# A nanobody against a bacterial GIY-YIG domain

A tyrosine on one of the target's helices, flanked by a leucine and an isoleucine, offers a binder both an aromatic ring and a hydroxyl. It belongs to a bacterial GIY-YIG domain-containing protein, here paired with a 116-residue nanobody. Every structure and binding outcome below is computed, not measured.

Target: MDDAYVYILRCSDNSLYTGWTNDIKNRLDKHNKGKGAKYTRARRPCKLVFYKKVNNKNKAMQIEYRIKRLNKKYKENIVDNFDRKKLELID

Starting nanobody: QVQLQESGGGLVQPGGSLRLSCAASGDVSSILFMGWYRQSPGKQRELVATINSDGNTYHVYSVKGRFTISRENAKNAWYLQMNSLKPEDTGVYYCHALDTSLTESWGQGTQVTVSS

Structure prediction before any mutation:
């Protein structure tokens, strides 16, 4: 079973970016160094505001896809329900 | 902590119809995505259809035009109307939910058999 994560970043323009990764710390660092994605490169700095460990890469990609298709208010609801104390576990 | 219960499975002849129901209980206000999966004999569980809390639906190509997912918010329930059933639709059908914390819930499954 390959561990994977779905995550959401808050970008500098207050927009949300959804992604998946097997390494949250490394992926966030790449985004903020401009090596992550075109969307986030233009909107640095980006802050981690949600993550969830899932069972495998295929599941993470499916969930990422479904979240990306939601309008912003549902993405904000996901972020608002996230226990902010879990951000300390990443760094 | 959402509990899901399926009903409506059974034996039907090719070309027939069935309507599956999924009833949710527990922390139902947090459900974000609702759906149906199936597992055919000798195969892995696969997605059939989803409906999001914003009302958007998705159906996999093999069932598009024959199956319709819908929901009834007042009853915390969603449904799969299956028309023009084929032998290859045979399998165990599972209802599925994903909440705003991305926690999954699964039903126990209901058998659908399409055979003459």
């Amino acid at each position: 079973m390959d561990d994977a994560y779905v995550y959401i970043l808050r970008c500098s323009d207050n927009s949300l970016y959804t992604g998946w990764t097997n390494d949250i710390k490394n992926r966030l660092d790449k985004h903020n160094k401009g090596k992550g994605a075109k969307y986030t490169r233009a909107r640095r700095p980006c802050k981690l505001v949600f993550y969830k460990k899932v069972n495998n890469k295929n599941k993470a990609m499916q969930i990422e896809y479904r979240i990306k298709r939601l309008n912003k208010k549902y993405k904000e609801n996901i972020v608002d329900n996230f226990d902010r104390k879990k951000l300390e576990l990443i760094d | 902590q959402v509990q899901l219960q399926e009903s409506g499975g059974g034996l039907v002849q090719p070309g027939g119809s069935l309507r599956l129901s999924c009833a949710a209980s527990g922390d139902v206000s947090s459900i974000l995505f609702m759906g149906w999966y199936r597992q055919s004999p000798g195969k892995q569980r696969e997605l059939v259809a989803t409906i999001n809390s914003d009302g958007n639906t998705y159906h996999v190509y093999s069932v598009k035009g024959r199956f319709t997912i819908s929901r009834e918010n007042a009853k915390n329930a969603w449904y799969l109307q299956m028309n023009s059933l084929k032998p290859e639709d045979t399998g165990v059908y599972y209802c599925h939910a994903l909440d705003t914390s991305l926690t999954e819930s699964w039903g126990q499954g209901t058998q659908v058999t399409v055979s003459s």

Numbering runs sequentially along each chain, not by an antibody scheme. The nanobody's CDR1 and CDR2 cover the tyrosine, target Tyr74, and the stretch from Arg66 to Leu70, while CDR3 reaches the strand carrying Phe50 and Lys52. Mutations are always in the binder, and each mutant is built on and compared with the reference, the best design so far.

## CDR1 and CDR2, from Arg66 to Tyr74

Asp54→Tyr changes a CDR2 residue that rests against target Tyr74. The mutant is predicted to perform worse than the reference. It cannot be placed reliably on the target, so we have no contacts to explain why.

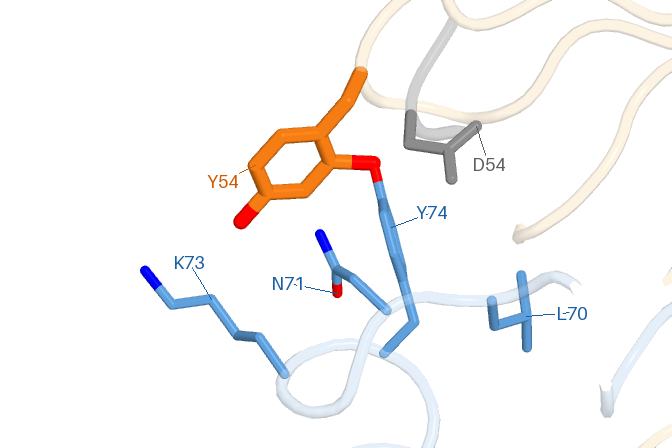
Asp54→Tyr near target Leu70, Asn71, Lys73 and Tyr74, with the old side chain gray, the new one orange and the target's residues blue. Throughout, dashed lines are the polar contacts of just the one model drawn; only those that persist from model to model count as bonds in the text.

Thr50→Leu + Asp54→Glu alters the contacts with target Arg66 and Tyr74, respectively. The interface is expected to become weaker. The binding mode is again uncertain, and either mutation could be responsible.

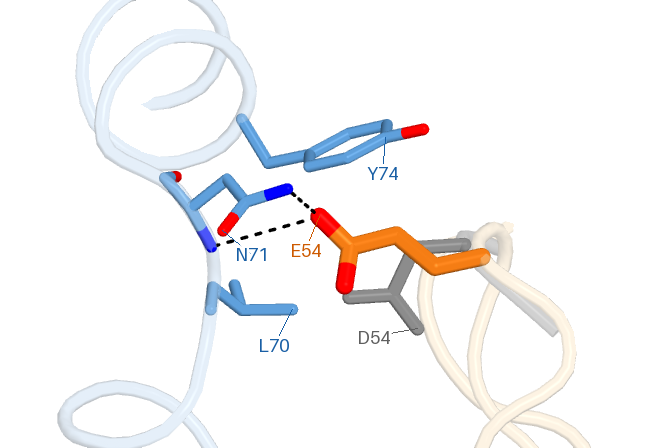
Asp54→Glu with target Leu70, Asn71 and Tyr74.

Phe33→Tyr adds a hydroxyl to a CDR1 ring lying against target Arg66, Ile67 and Leu70. Predicted affinity rises, and this becomes the reference. The ring leaves Ile67 but keeps Arg66 and Leu70, and now hydrogen-bonds to the Arg66 backbone. Binder Thr50 loses Arg66, framework Tyr37 gains a hydrogen bond to it, and the Ser53 backbone gains one to target Tyr74. The hydroxyl probably anchors the ring at little cost in packing.

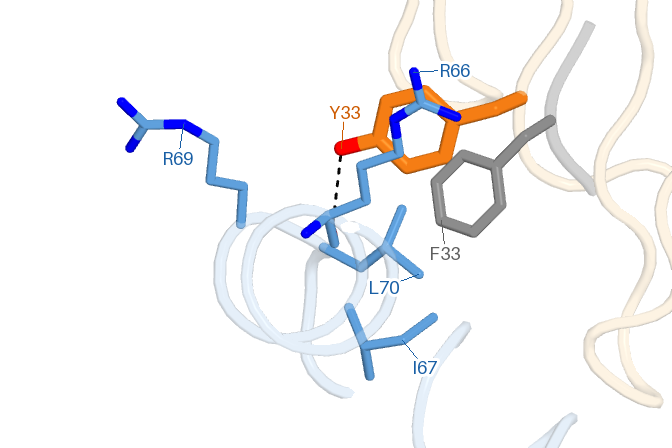
Phe33→Tyr with target Arg66, Ile67, Arg69 and Leu70.

Tyr33→Trp + Ser101→Arg replaces that ring and a CDR3 serine whose backbone hydrogen-bonds to target Lys52. In the model, this mutant fares worse than the reference. No dependable pose emerges. Tryptophan lacks the hydroxyl and arginine brings positive charge near a lysine, but their effects cannot be separated.

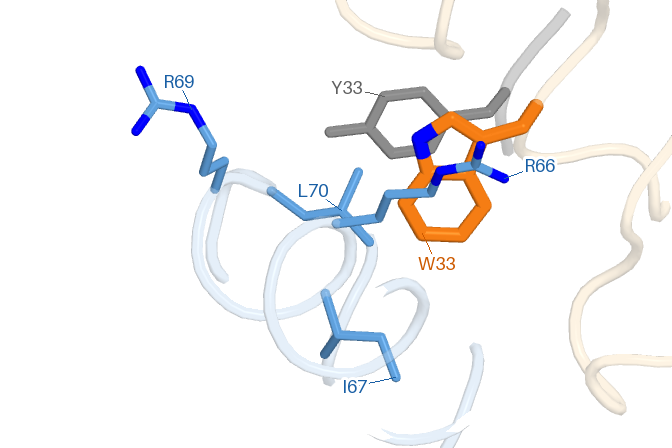
Tyr33→Trp with target Arg66, Ile67, Arg69 and Leu70.

Asp54→His replaces an aspartate that, in this reference, touches target Tyr74 and hydrogen-bonds to the Asn71 backbone. The computed interface becomes much weaker. The complex is too uncertain to suggest a cause.

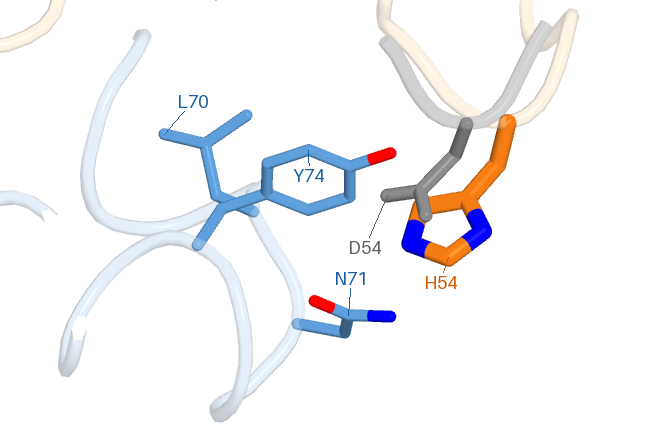
Asp54→His with target Leu70, Asn71 and Tyr74.

Leu32→Tyr + Tyr33→Ile changes both the leucine nestled among target Leu70, Tyr74 and Ile78 and the tyrosine bonded to Arg66. Predicted affinity falls sharply. Without a trustworthy pose, we can only suspect that these neighboring pockets do not accept the exchange of aliphatic and aromatic shapes.

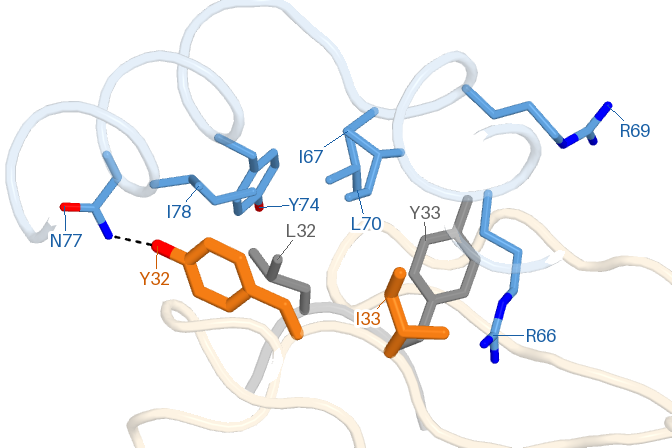
Leu32→Tyr + Tyr33→Ile with target Arg66, Ile67, Leu70, Tyr74 and Ile78.

Ser53→Val changes a CDR2 residue that touches target Tyr74 and hydrogen-bonds to it through the backbone. The mutant is predicted to perform far better and becomes the reference, carrying Tyr33 with it. Valine stays against Tyr74, though the hydrogen bond is gone. A compact nonpolar side chain likely suits the aromatic ring better than a hydroxyl does.

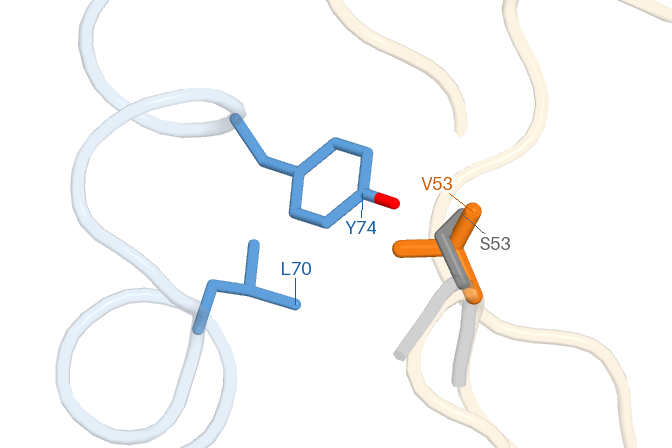
Ser53→Val with target Leu70 and Tyr74.

## CDR3 between strands and helix

Leu102→Thr shortens a side chain seated among target Val6, Phe50, Lys52, Ile63 and Ile67. The modelled interface becomes much weaker. Threonine keeps Phe50 and Ile63 and hydrogen-bonds to Lys52 through both side chain and backbone, but no longer reaches Val6 or Ile67. Binder Leu98 shifts from Ile63 to Arg66, and binder Asn52 loses Leu70. Hydrogen bonds at the rim apparently cannot pay for an underfilled hydrophobic pocket.

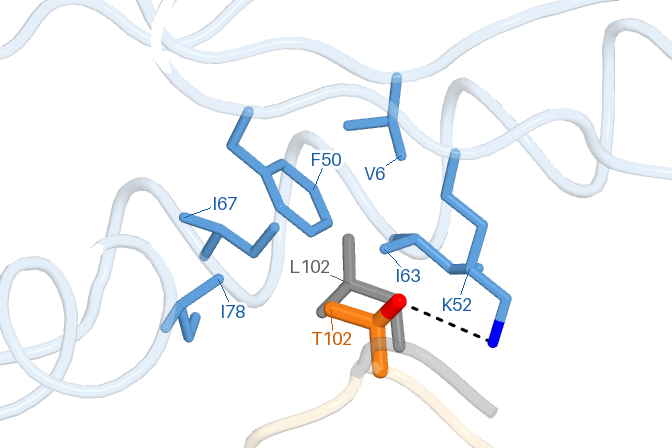
Leu102→Thr with target Val6, Phe50, Lys52, Ile63, Ile67 and Ile78.

## The patch around Leu70, Tyr74 and Ile78

Leu32→Tyr, now alone, replaces the leucine bridging target Leu70, Tyr74 and Ile78. Predicted affinity drops steeply. Tyrosine retains Tyr74 and Ile78 and hydrogen-bonds to Asn77, but gives up Leu70. The long, flat ring seems unable to span the patch as leucine does.

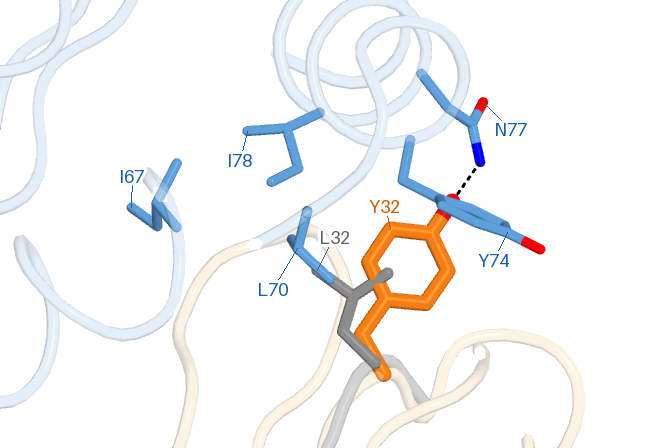
Leu32→Tyr with target Ile67, Leu70, Tyr74, Asn77 and Ile78.

Leu32→Ile + Val53→Thr alters the same leucine and the valine against target Tyr74. This mutant is computed to perform far worse than the reference. Isoleucine touches only Ile78, threonine remains on Tyr74, and binder Leu98 loses Ile63. Both changes preserve size, so shifted branching, added polarity or both may be at fault.

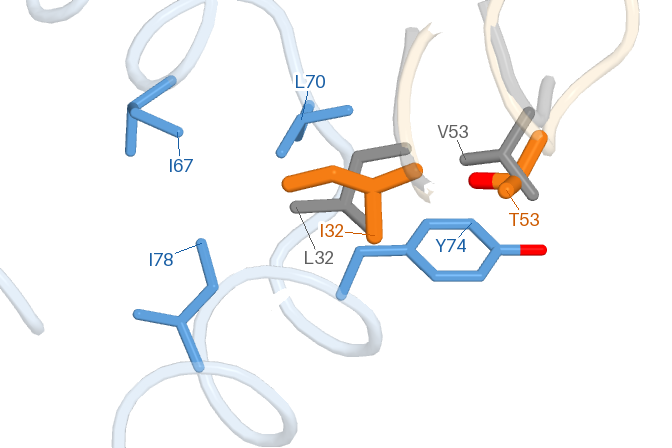
Leu32→Ile + Val53→Thr with target Ile67, Leu70, Tyr74 and Ile78.

Val53→Phe enlarges the side chain resting on target Tyr74. The interface is expected to weaken greatly. The model finds no convincing placement; perhaps there is room here for a small hydrophobic group but not a ring.

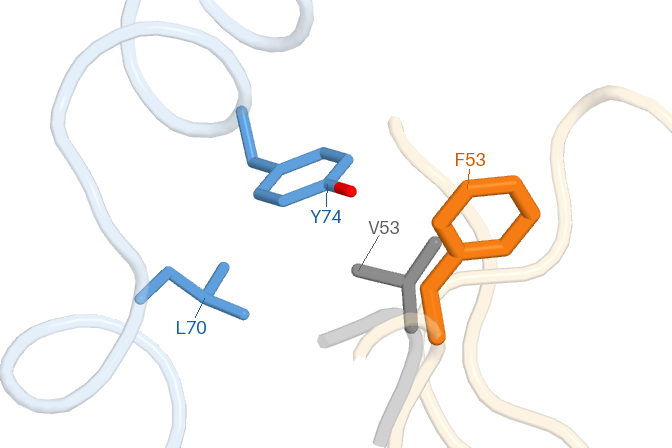
Val53→Phe with target Leu70 and Tyr74.

## Polar contacts at Arg66 and Asn71

Tyr33→Phe + Asp54→Val changes the residues that hydrogen-bond to the backbone of target Arg66 and Asn71. Predicted affinity falls. Phenylalanine still lies against Arg66 and Leu70, and valine against Tyr74, but both bonds disappear. Binder Thr100 gains contact with Asn81, while Leu102 loses Val6. The result fits the earlier benefit of the Tyr33 hydroxyl, although position 54 may contribute too.

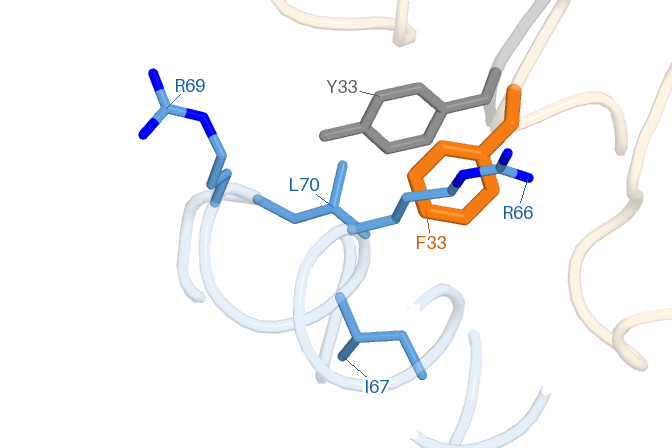
Tyr33→Phe with target Arg66, Ile67, Arg69 and Leu70.

Tyr33→Asn puts a small amide in place of the ring contacting target Arg66 and Leu70. The mutant is predicted to do worse than the reference. Asparagine touches and hydrogen-bonds to Arg66 but misses Leu70. Binder Tyr37 gains a hydrogen bond to Gln62, binder His96 gains one to Arg66, and Thr50 returns to Arg66, while Leu102 loses Lys52. These additions evidently do not replace the ring's nonpolar surface.

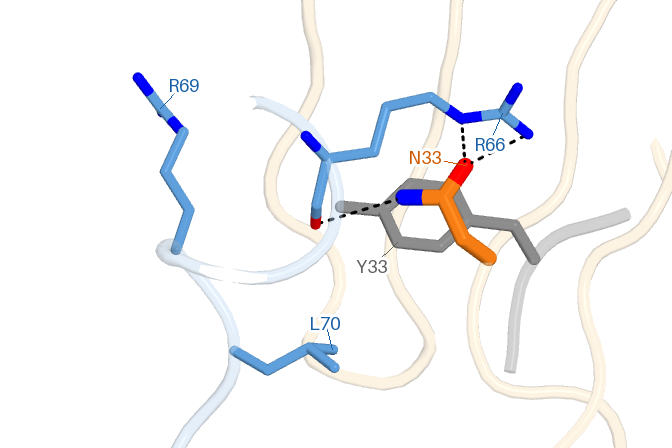
Tyr33→Asn with target Arg66, Arg69 and Leu70.

## CDR1, CDR2 and CDR3 around the Tyr74 helix

Asp54→His + Thr100→Asn changes the aspartate contacting target Asn71 and Tyr74, and a CDR3 threonine that only grazes Phe50, Asn77, Ile78 and Asn81. The modelled interface becomes stronger, and the pair enters the reference. Histidine keeps the bond to the Asn71 backbone and lies against Leu70, Asn71 and Tyr74. Asn100 hydrogen-bonds to Asn77, and binder Asn52 loses Leu70.

Histidine alone was predicted to be far worse, but that was before Val53 arrived. Its effect may depend on that neighbor, or Asn100 may supply the gain, so neither mutation can take sole credit.

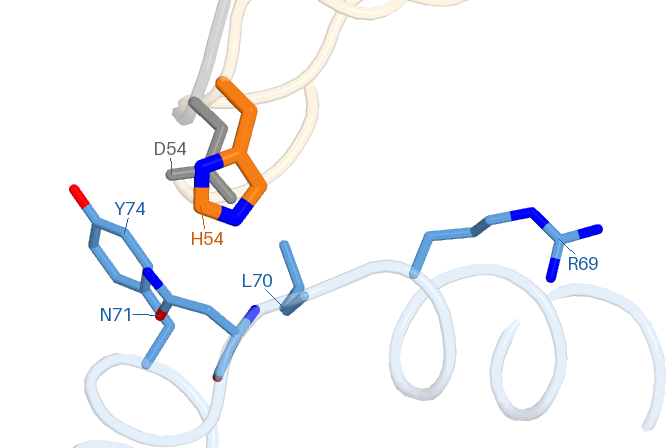
Asp54→His with target Arg69, Leu70, Asn71 and Tyr74.

Leu32→Val shortens the side chain spanning target Leu70, Tyr74 and Ile78. Predicted affinity declines. Valine reaches only Leu70, and binder Ser101 loses its hydrogen bond to Asn81. Like tyrosine and isoleucine, it covers only part of the patch, which suggests that leucine's particular shape matters.

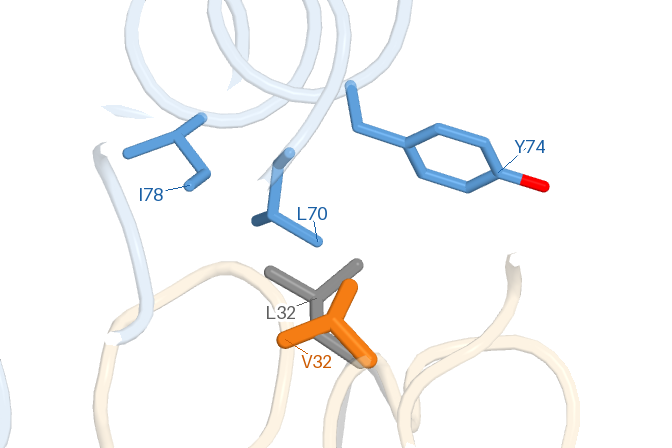
Leu32→Val with target Leu70, Tyr74 and Ile78.

Ser101→Thr adds a methyl to a serine that now hydrogen-bonds to target Asn81. The mutant is predicted to perform on par with the reference, which stays unchanged. The Asn81 bond gives way to one from the binder backbone to Lys52, and Asn100 settles against Asn77. It looks like an even trade.

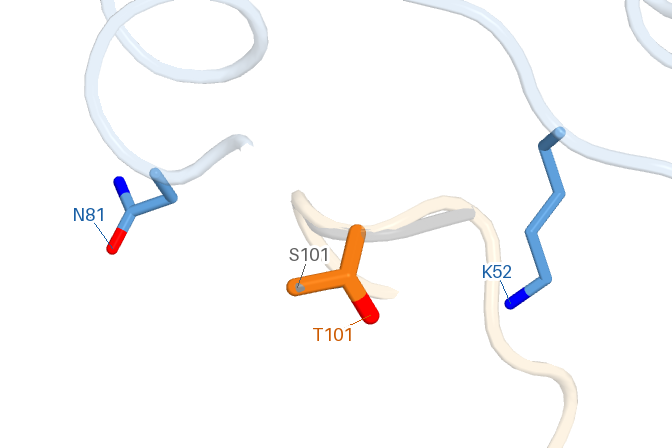
Ser101→Thr with target Lys52 and Asn81.

## The interface as a whole

The best design carries Phe33→Tyr + Ser53→Val + Asp54→His + Thr100→Asn. It is predicted to bind far better than the starting nanobody, with a confidently modelled interface.

Final nanobody: QVQLQESGGGLVQPGGSLRLSCAASGDVSSILYMGWYRQSPGKQRELVATINVHGNTYHVYSVKGRFTISRENAKNAWYLQMNSLKPEDTGVYYCHALDNSLTESWGQGTQVTVSS

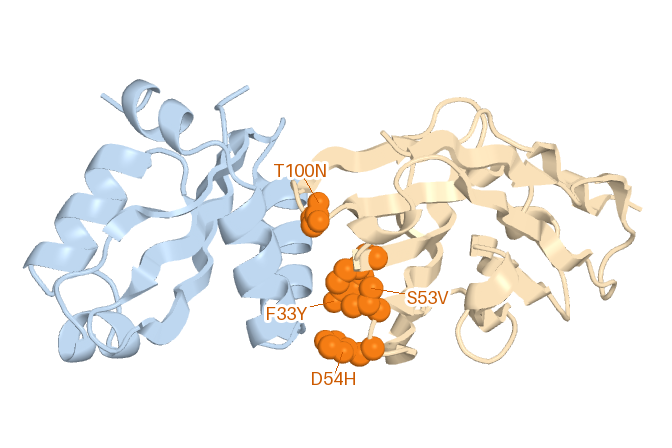
The whole final complex, with the target pale blue, the binder pale orange and side chains that differ from the start as orange spheres.

The predictions favor a binder built on well-fitted hydrophobic contacts: Leu32 across target Leu70, Tyr74 and Ile78, Leu102 in the pocket between strands and helix, and a small nonpolar residue such as Val53 against Tyr74. At binder position 33 they favor tyrosine, which both covers Leu70 and bonds to the Arg66 backbone.

Around that core, they favor His54 together with Asn100 when Val53 is present, bonding to target Asn71 and Asn77. Serine and threonine serve about equally at binder position 101. Binder Tyr37 on Arg66, Leu98 on Ile63, Thr103 on Lys52 and the Glu104 salt bridge to Lys59 complete the modelled interface, though none was mutated.

The predictions argue against reshaping Leu32, shrinking Leu102, putting a bulky ring at position 53, or trading nonpolar packing at positions 32, 33 and 102 for extra hydrogen bonds.